User: The target is a bacterial YopX protein domain-containing protein.

Target sequence: MMIKDILGNYSIIGTNQNESDETYNGTLSLSLDEKNRIIAKWLINKSQEQFGVGFFKENILVINFNYVGDENNTYFGTVVYKCFTKDILEGFWSEEYGNPQFLGSENCFRIKDKKELPS

Starting antibody Fv, numbered sequentially along each chain: VH: QVQLVQSGAEVKKPGASVKVSCKAFGYTFTSFLMHWVRQAPGQGLEWVGWIFPAIDLTNYAQKFQGRVTMTRDTSISTAYMELSRLRSDDTAVYYCARDFFSPDEPEIWGQGTMVTVSS VL: DIQMTQSPSSVSASVGDRVTIACRASESVSNYLNWYQQRPGKAPQLLIYAASRLQSGVPSRFSGSGSGTDFTLTINSLQPEDFATYYCQQELNLRYTFGGGTKLEIK

Structure prediction before any mutation:
């Protein structure tokens, strides 16, 4: 599949980088900038915005992400998605200084609002 | 052709468990969400949950959390819903349904499985 | 989970009539709202997704509108096959809730 096939909006379900089984929800938006870089924007639990820049090769999407967290500090990490189809991404992630024994998870499912059916 | 074929009707006593199967034909079983929806006689539709068969990811309605387990066997393209500690108000037709992401891949429903819980 | 309230619970109407069915969500669901038709003894069938988009094969006499918390299904010029029960269903955050249903009966 090609980079243009995975662009658009996704509902996400993920788990944090710890031993807990607690999940988070949100959205992911994938687009291209004027130089055809992959731009990612997340909204996590209706409140936390995250931003990333990434690349796509052989059905693997890699995004370097960042967000502003506690104490007004910027946190960085990497997420890797396996693109099962153009509509479904299975991912794992780590913050730069996260506990190396755990990975976060994040599964993405395309939002139906991109389906267009002429009547 | 795409279809979902469910297991036959079940009669159970209160306190027992039931496991309904849903076999998929004509599409890639692991590329779509599979929902379970029930309908008590003369009543409305009620979402039970979904499973994503590729990775055994599930999401259950709050009402069923702790009593329902959704599983699958990808080698035979079959999804399962097991409901435990049955009560008389669990008497319903249980449907499986394939979700969709694009206009070329319509939503598909199974024929339904009647589960009757009586003493 | 988000609650969906449908009104009316039943409607009596004649072939050729226009019918409007309302659905209200307990919190905003944006446009993540579907409408289903269920004929007696049959599985539900999707009519409308994303609040206003007609599913393939659905006649143009069906239309949907609304966003946020308030949604409407409209059926223009009822046909005999339209006498069924209609459900709204939200899908925000991949969690799903149906409305209580609206039974459309022949007058």
């Amino acid at each position: 599949m090609m980079i243009k096939d995975i662009l658009g909006n996704y509902s996400i379900i993920g788990t944090n980088q710890n031993e807990s089984d607690e999940t988070y929800n949100g959205t992911l938006s994938l687009s291209l900038d004027e130089k055809n870089r992959i731009i990612a924007k997340w909204l996590i639990n209706k409140s936390q915005e995250q931003f990333g820049v990434g690349f796509f090769k052989e059905n693997i999407l890699v995004i370097n992400f960042n967000y502003v967290g506690d104490e007004n500090n910027t946190y960085f990490g990497t997420v890797v998605y396996k693109c099962f189809t153009k509509d479904i991404l299975e991912g794992f992630w780590s913050e730069e200084y996260g506990n190396p024994q755990f990975l976060g998870s994040e599964n993405c499912f395309r939002i139906k609002d991109k389906k267009e059916l002429p009547s | 052709q795409v279809q979902l074929v469910q297991s036959g009707a079940e009669v159970k006593k209160p306190g027992a468990s039931v496991k309904v199967s849903c076999k998929a034909f004509g599409y890639t079983f692991t590329s779509f969400l599979m929902h379970w929806v029930r309908q008590a006689p003369g009543q409305g539709l009620e979402w039970v949950g979904w499973i994503f068969p590729a990775i055994d990811l599930t999401n259950y309605a709050q009402k069923f959390q702790g009593r329902v387990t959704m599983t699958r066997d990808t080698s035979i393209s079959t999804a399962y819903m097991e409901l435990s500690r049955l009560r008389s108000d669990d008497t319903a037709v249980y449907y499986c349904a394939r979700d969709f992401f694009s206009p070329d891949e319509p939503e598909i429903w199974g024929q339904g499985t009647m589960v009757t819980v009586s003493s | 989970d988000i609650q969906m309230t449908q009104s009316p619970s039943s409607v009596s109407a004649s072939v050729g009539d226009r019918v409007t069915i309302a659905c209200r969500a307990s919190e905003s669901v944006s446009n993540y709202l579907n409408w289903y038709q269920q004929r007696p003894g049959k599985a539900p069938q999707l009519l409308i997704y994303a609040a206003s988009r007609l599913q393939s094969g659905v006649p143009s006499r069906f239309s949907g509108s609304g966003s946020g918390t308030d949604f409407t299904l409209t059926i223009n010029s009822l046909q005999p096959e339209d006498f069924a029960t209609y459900y709204c269903q939200q899908e925000l955050n991949l969690r799903y809730t149906f409305g209580g249903g609206t039974k459309l009966e022949i007058k």

All structures and binding effects here are computed rather than measured, and may be mistaken.

Heavy-chain Ser102, in CDR-H3, grazes target Lys86. If we introduce Ser102Thr, should we expect the binder to improve?

Reply: No, expect a decline. Threonine brushes target Lys86, Asp87 and Arg110, while heavy-chain Trp50 and light-chain Leu94 lose their packing on target Ile13. The added methyl may nudge the fit of this particular design. The starting design remains the reference, meaning the best so far.

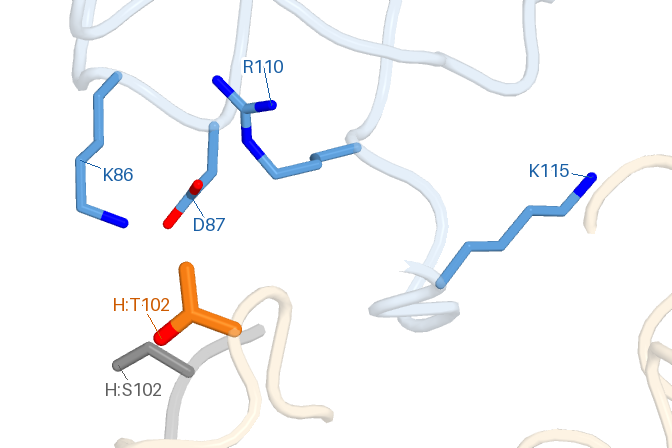
Heavy-chain Ser102Thr, with the old side chain gray, the new one orange, and target Lys86, Asp87, Arg110 and Lys115 blue. Here and below, any dashes link polar atoms that lie close in one sampled model; some don't hold up in repeat predictions, and the text doesn't count them.

User: Heavy-chain Ser31, in CDR-H1, skims target Thr85 and Ile88, and light-chain Tyr32, in CDR-L1, rests on target Ile111. Do Ser31Glu and Tyr32Arg together make this a weaker binder?

Reply: No, a stronger one is predicted. Glu31 settles against target Thr85, and Arg32 keeps the Ile111 contact while hydrogen bonding to the backbone of target Lys112. Heavy-chain Asp104 also gains a salt bridge to target Lys115, and light-chain Arg53 meets target Lys114. The added polar contacts probably help, though neither change can be credited alone. Both enter the reference.

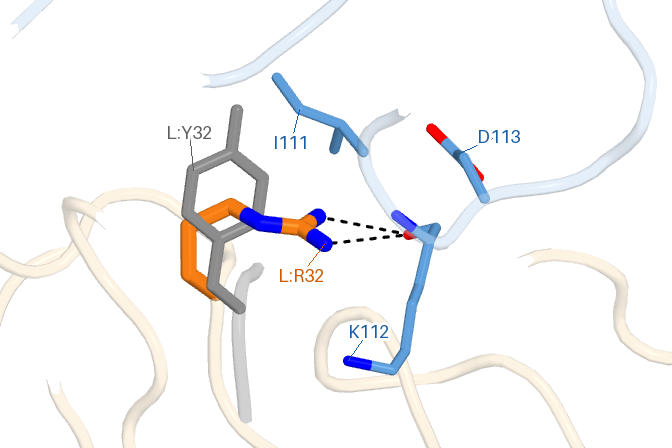
Light-chain Tyr32Arg with target Ile111, Lys112 and Asp113.

User: Heavy-chain Asp104, in CDR-H3, now pairs with target Lys115. Does the Asp104Glu variant bind more tightly than the reference?

Reply: No, less tightly, by prediction. Glutamate finds no lasting contact, and the antibody sits differently on the target. Since the charge is conserved, the extra length may suit this loop poorly. Asp104 stays.

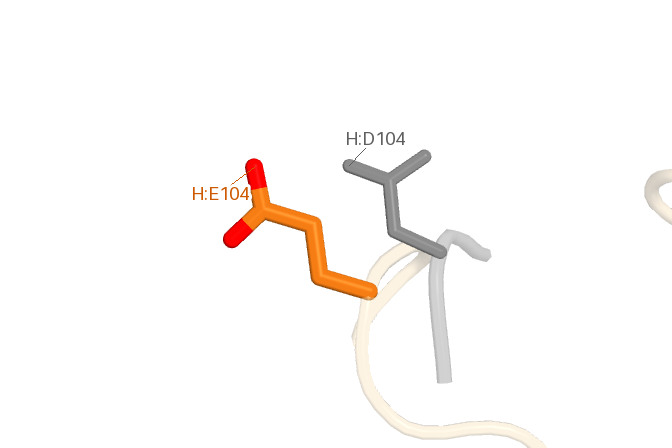
Heavy-chain Asp104Glu, with the old binder laid onto the new pose and no target residue near enough to draw.

User: Heavy-chain Phe32, in CDR-H1, brushes target Ile88, and light-chain framework residue Tyr49 lies against target Asp113. Characterise the binding outcome of Phe32Tyr with Tyr49Met.

Reply: Predicted binding is essentially unchanged. The new tyrosine still only brushes Ile88, and Met49 lies against target Lys112. Light-chain Asn31 and Ala50 take up contact with target Asp113, but heavy-chain Asp104 loses its salt bridge. Gains and losses may cancel, and neither change is kept.

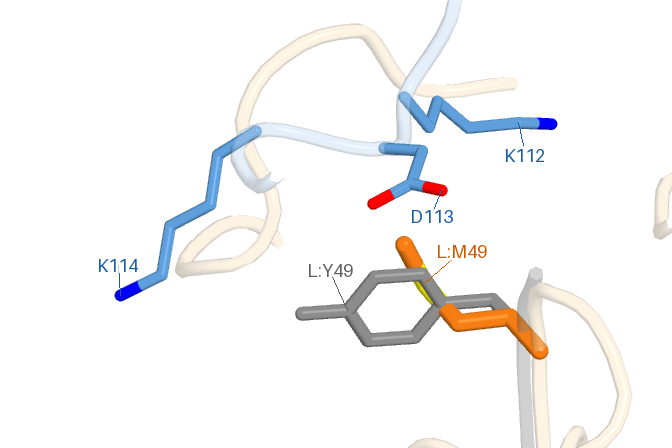
Light-chain Tyr49Met with target Lys112, Asp113 and Lys114.

User: Heavy-chain Ile55, in CDR-H2, sits against target Glu90. If we introduce Ile55Arg, should we expect an improvement?

Reply: Yes, improvement is expected. Arginine preserves the packing and adds a salt bridge to Glu90. Giving that carboxylate a positive partner apparently outweighs any repulsion from nearby target Lys82. Arg55 joins the reference.

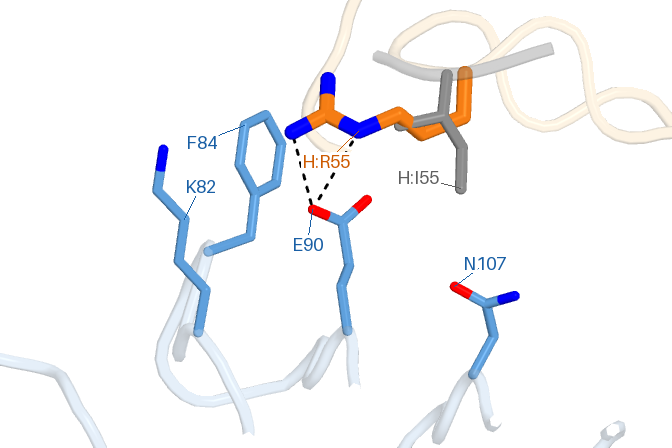
Heavy-chain Ile55Arg with target Lys82, Phe84, Glu90 and Asn107.

User: In heavy-chain CDR-H3, Phe100 leans on target Lys112 and Pro103 grazes target Asp113. Do Phe100Ser and Pro103Gly weaken the binder?

Reply: No, modelled binding is about the same. Ser100 makes a backbone hydrogen bond to Lys112, which Gly103 lightly touches. That lysine trades its salt bridge with light-chain Glu91 for one with heavy-chain Glu107, and heavy-chain Glu105 no longer crowds the like charge of target Asp87. These adjustments may offset the lost ring. The reference stands.

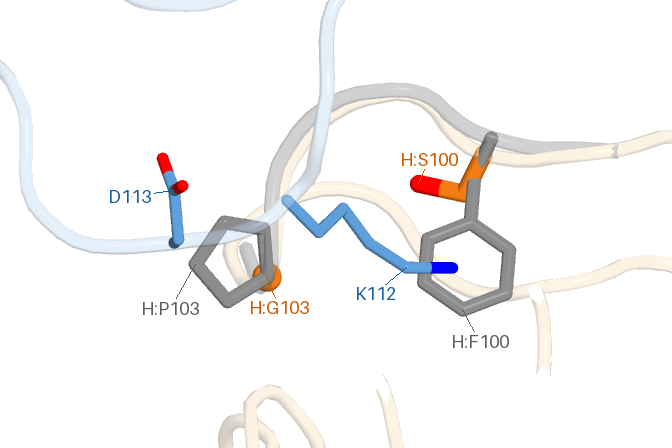
Heavy-chain Phe100Ser and Pro103Gly with target Lys112 and Asp113.

User: Heavy-chain Arg55 pairs with target Glu90. Light-chain Arg32 now hydrogen bonds to target Ser11 and touches Ile111, light-chain Leu94 in CDR-L3 covers target Ser11 and Phe109, and light-chain Gln55 in CDR-L2 has no regular partner. Does a variant with heavy-chain Arg55Ile and light-chain Arg32Asn, Gln55Arg and Leu94Ser bind more tightly?

Reply: No, it is predicted to bind far less tightly. Ile55 touches target Phe84 and Glu90 without a salt bridge, Asn32 and Ser94 make only glancing contacts, and light-chain Arg55 finds no partner. Target Phe109 gains heavy-chain Trp50 but loses heavy-chain Phe52 and Phe101. Undoing the earlier gain at heavy-chain position 55 probably contributes, as may looser packing around Phe109. Nothing is kept.

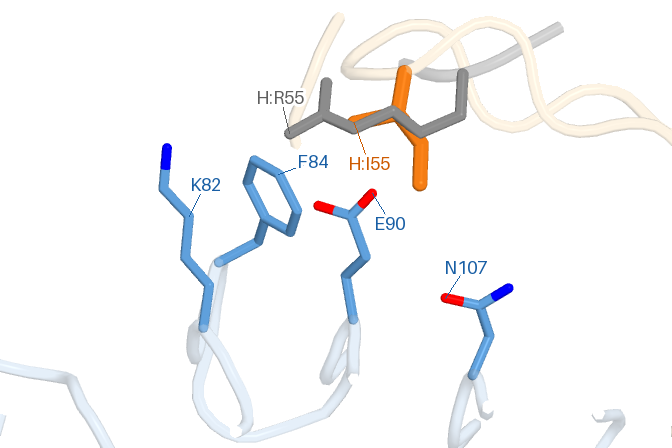
Heavy-chain Arg55Ile with target Lys82, Phe84, Glu90 and Asn107.

User: Light-chain Leu92, in CDR-L3, just reaches target Lys46. Characterise the binding outcome of Leu92Ile.

Reply: No meaningful difference is predicted. Isoleucine loses that faint contact, which probably contributes little. The reference keeps Leu92.

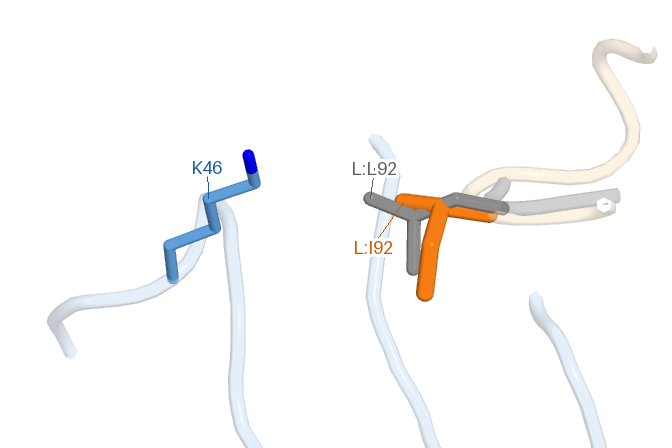
Light-chain Leu92Ile with target Lys46.

User: Heavy-chain Glu31 rests on target Thr85, while heavy-chain Asp104 has no stable contact in the current reference. If we introduce Glu31Tyr and Asp104Glu, should we expect the binder to improve?

Reply: No, expect a decline. Tyr31 spans target Phe84 and Thr85, Glu104 stays unengaged, and heavy-chain Glu105 is no longer close to target Asp87. These contacts do not explain the loss, though the earlier trial of Asp104Glu makes it a suspect. Both changes are dropped.

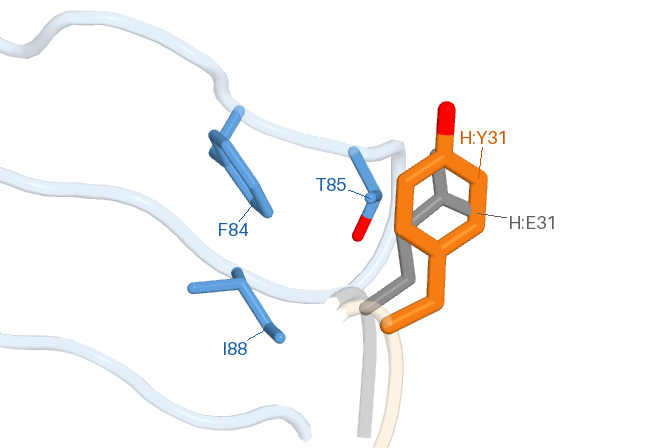
Heavy-chain Glu31Tyr with target Phe84, Thr85 and Ile88.

User: Heavy-chain Leu33 in CDR-H1 presses on target Phe109, while heavy-chain Asp56 in CDR-H2 lacks a steady partner. Light-chain Arg32 contacts target Ser11 and Ile111, and light-chain Leu94 contacts Ser11 and Phe109. Do Leu33Gln, Asp56Gly, Arg32Ser and Leu94Ser make a weaker binder?

Reply: Yes, a far weaker one is predicted. No reliable bound arrangement emerges, so the new contacts are unknown. Polar replacements for both leucines plausibly deprive Phe109 of hydrophobic cover, but this trial cannot separate the changes. The reference holds.

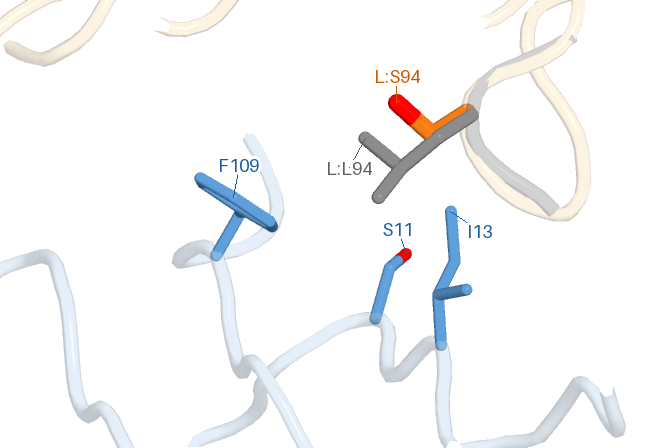
Light-chain Leu94Ser, with the variant laid onto the earlier design's pose beside target Ser11, Ile13 and Phe109.

User: Heavy-chain Phe100 lies against target Lys112, and light-chain Leu92 grazes target Lys46. Heavy-chain Pro106 in CDR-H3 and light-chain Ser30 in CDR-L1 make no lasting contact. Does the variant with Phe100Ile, Pro106Glu, Ser30Gly and Leu92Ile bind more tightly than the reference?

Reply: Yes, more tightly, according to the prediction. Ile100 still lies against Lys112, the other new residues make no consistent contact, and heavy-chain Asp99 loses its salt bridge to that lysine. The contacts leave the gain unexplained. Loop shape or attraction between Glu106 and the target's lysine-rich tail might matter. All four changes enter the reference.

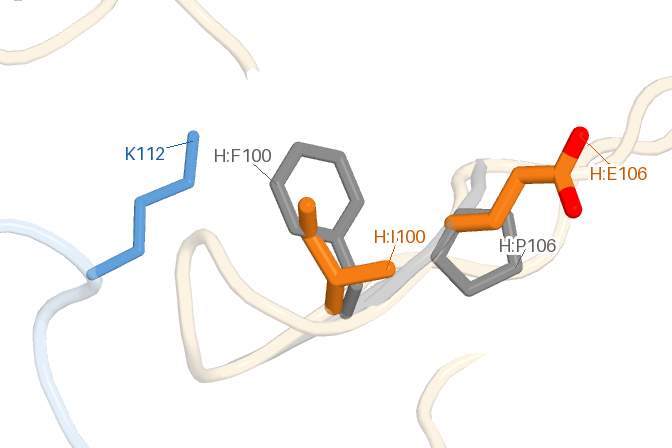
Heavy-chain Phe100Ile and Pro106Glu with target Lys112.

User: Heavy-chain Ser102 now skims target Lys112. Characterise the binding outcome of Ser102Thr in this setting.

Reply: Computed binding is about unchanged. Threonine brushes target Lys86, Asp87, Arg110 and Lys112, and heavy-chain Arg55 is no longer near target Lys82. The methyl again gains no firm contact, and its earlier cost seems to depend on the surrounding design. Ser102 stays.

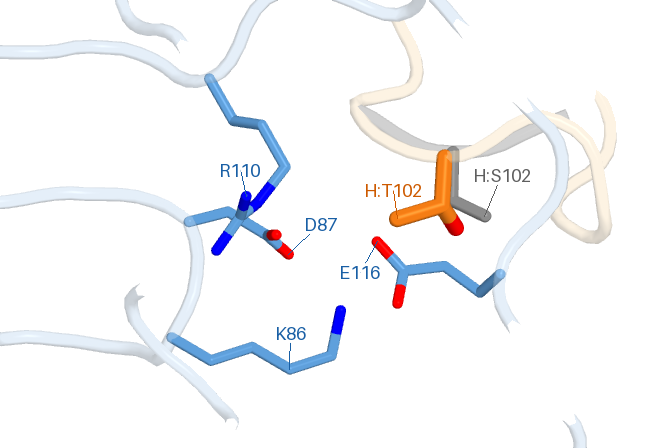
Heavy-chain Ser102Thr with target Lys86, Asp87, Arg110 and Glu116.

User: Heavy-chain Arg55 forms its salt bridge with target Glu90, close to target Lys82. If we introduce Arg55Val, should we expect an improvement?

Reply: No, expect a large decline. The antibody adopts a different pose, with Val55 against target Phe109. A short, neutral side chain cannot pair with Glu90, which suggests that the arginine helps position the binder as well as attract it. Arg55 is retained.

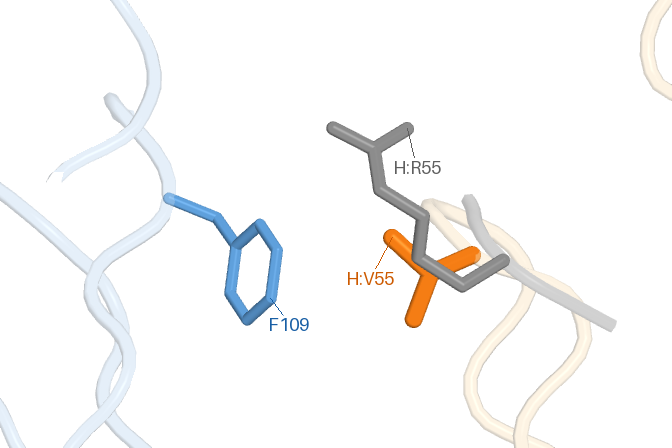
Heavy-chain Arg55Val with target Phe109, the old binder laid onto the new pose.

User: Heavy-chain Leu33 rests on target Phe109, and heavy-chain Ser102 grazes target Lys112. Light-chain Arg32 engages target Ser11 and Ile111, while light-chain Arg53 in CDR-L2 currently has no stable partner. Do Leu33Ile, Ser102Ala, Arg32Thr and Arg53His weaken the binder?

Reply: Yes, weaker binding is predicted. Ile33 and Ala102 preserve the old contacts and His53 reaches target Lys114, but Thr32 loses both the hydrogen bond and the packing. Its shorter reach is the likeliest cause, although it is not tested alone. None of these changes carries forward.

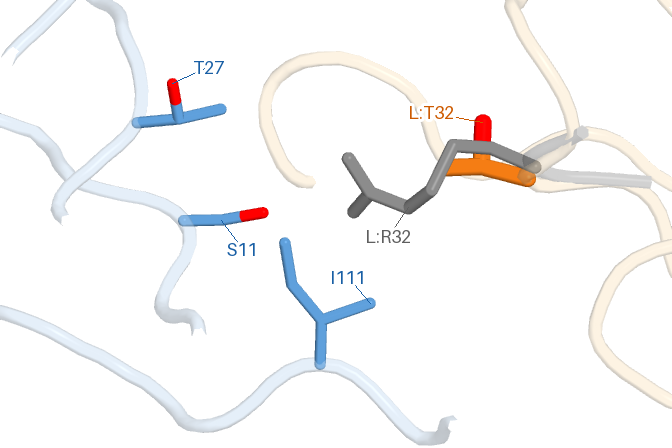
Light-chain Arg32Thr with target Ser11, Thr27 and Ile111.

User: Light-chain Tyr49 now leans on target Lys112, and light-chain Leu94 covers target Ser11, Ile13 and Phe109. Does the variant with Tyr49Asp and Leu94Ser bind more tightly?

Reply: No, it is expected to bind far less tightly, and its placement is too uncertain to assign contacts. Both changes replace packing surface with a small polar group. Every variant containing Leu94Ser fares much worse, which implicates it, though other changes always accompany it. The reference is kept.

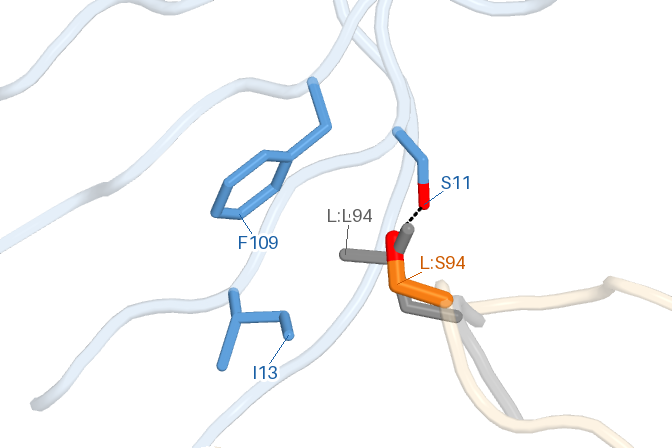
Light-chain Leu94Ser with target Ser11, Ile13 and Phe109.

User: Heavy-chain Glu31 contacts target Thr85, and light-chain Val29 in CDR-L1 has no persistent target contact. Characterise the binding outcome of Glu31Tyr with Val29Ile.

Reply: Predicted binding is much the same. Tyr31 touches target Phe84 as well as Thr85, and Ile29 remains unengaged. Tyrosine seems tolerated here, pointing further to Asp104Glu as the liability in their earlier pairing. Neither change is adopted.

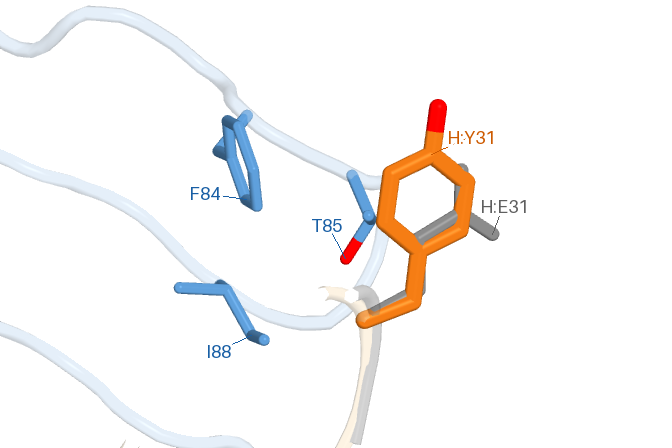
Heavy-chain Glu31Tyr beside target Phe84, Thr85 and Ile88.

User: Which design is best overall, and what does this target want from a binder?

Reply: The best carries heavy-chain Ser31Glu, Ile55Arg, Phe100Ile and Pro106Glu, with light-chain Ser30Gly, Tyr32Arg and Leu92Ile. It is predicted to bind far better than the start, with a confidently modelled interface.

Its sequence is: VH: QVQLVQSGAEVKKPGASVKVSCKAFGYTFTEFLMHWVRQAPGQGLEWVGWIFPARDLTNYAQKFQGRVTMTRDTSISTAYMELSRLRSDDTAVYYCARDIFSPDEEEIWGQGTMVTVSS VL: DIQMTQSPSSVSASVGDRVTIACRASESVGNRLNWYQQRPGKAPQLLIYAASRLQSGVPSRFSGSGSGTDFTLTINSLQPEDFATYYCQQEINLRYTFGGGTKLEIK

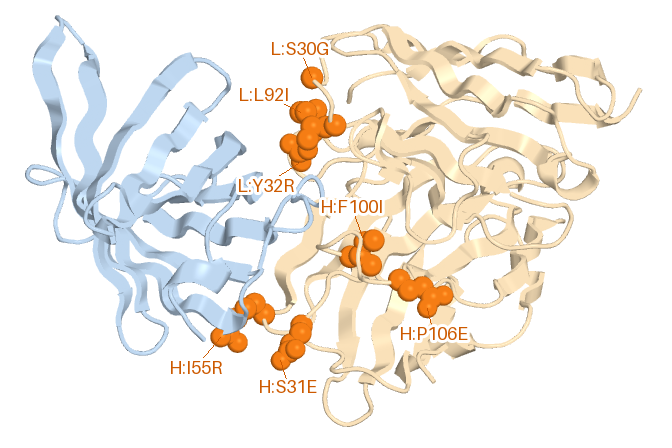
The whole final complex, with the target pale blue, the binder pale orange, and side chains that differ from the start as orange spheres.

The predictions favor hydrophobic cover over the target's strand residues Ile13, Phe84, Ile88 and especially Phe109, supplied by heavy-chain Leu33, Phe52, Ala54, Leu57 and Phe101 and light-chain Leu94.

Around that patch, they favor long side chains with matching polarity. The clearest case is heavy-chain Arg55 opposite target Glu90. Light-chain Arg32, reaching target Ser11 and Ile111, also looks useful, though only combined changes support it. Target Lys112 receives a negative partner from light-chain Glu91 and packing from light-chain Tyr49 and heavy-chain position 100, which need not be aromatic.

They argue against short hydrophobic residues at heavy-chain position 55, lengthening heavy-chain Asp104 and, less certainly, small polar residues at light-chain positions 32 and 94. Extra glancing contacts, such as those of heavy-chain Thr102, bring no predicted benefit.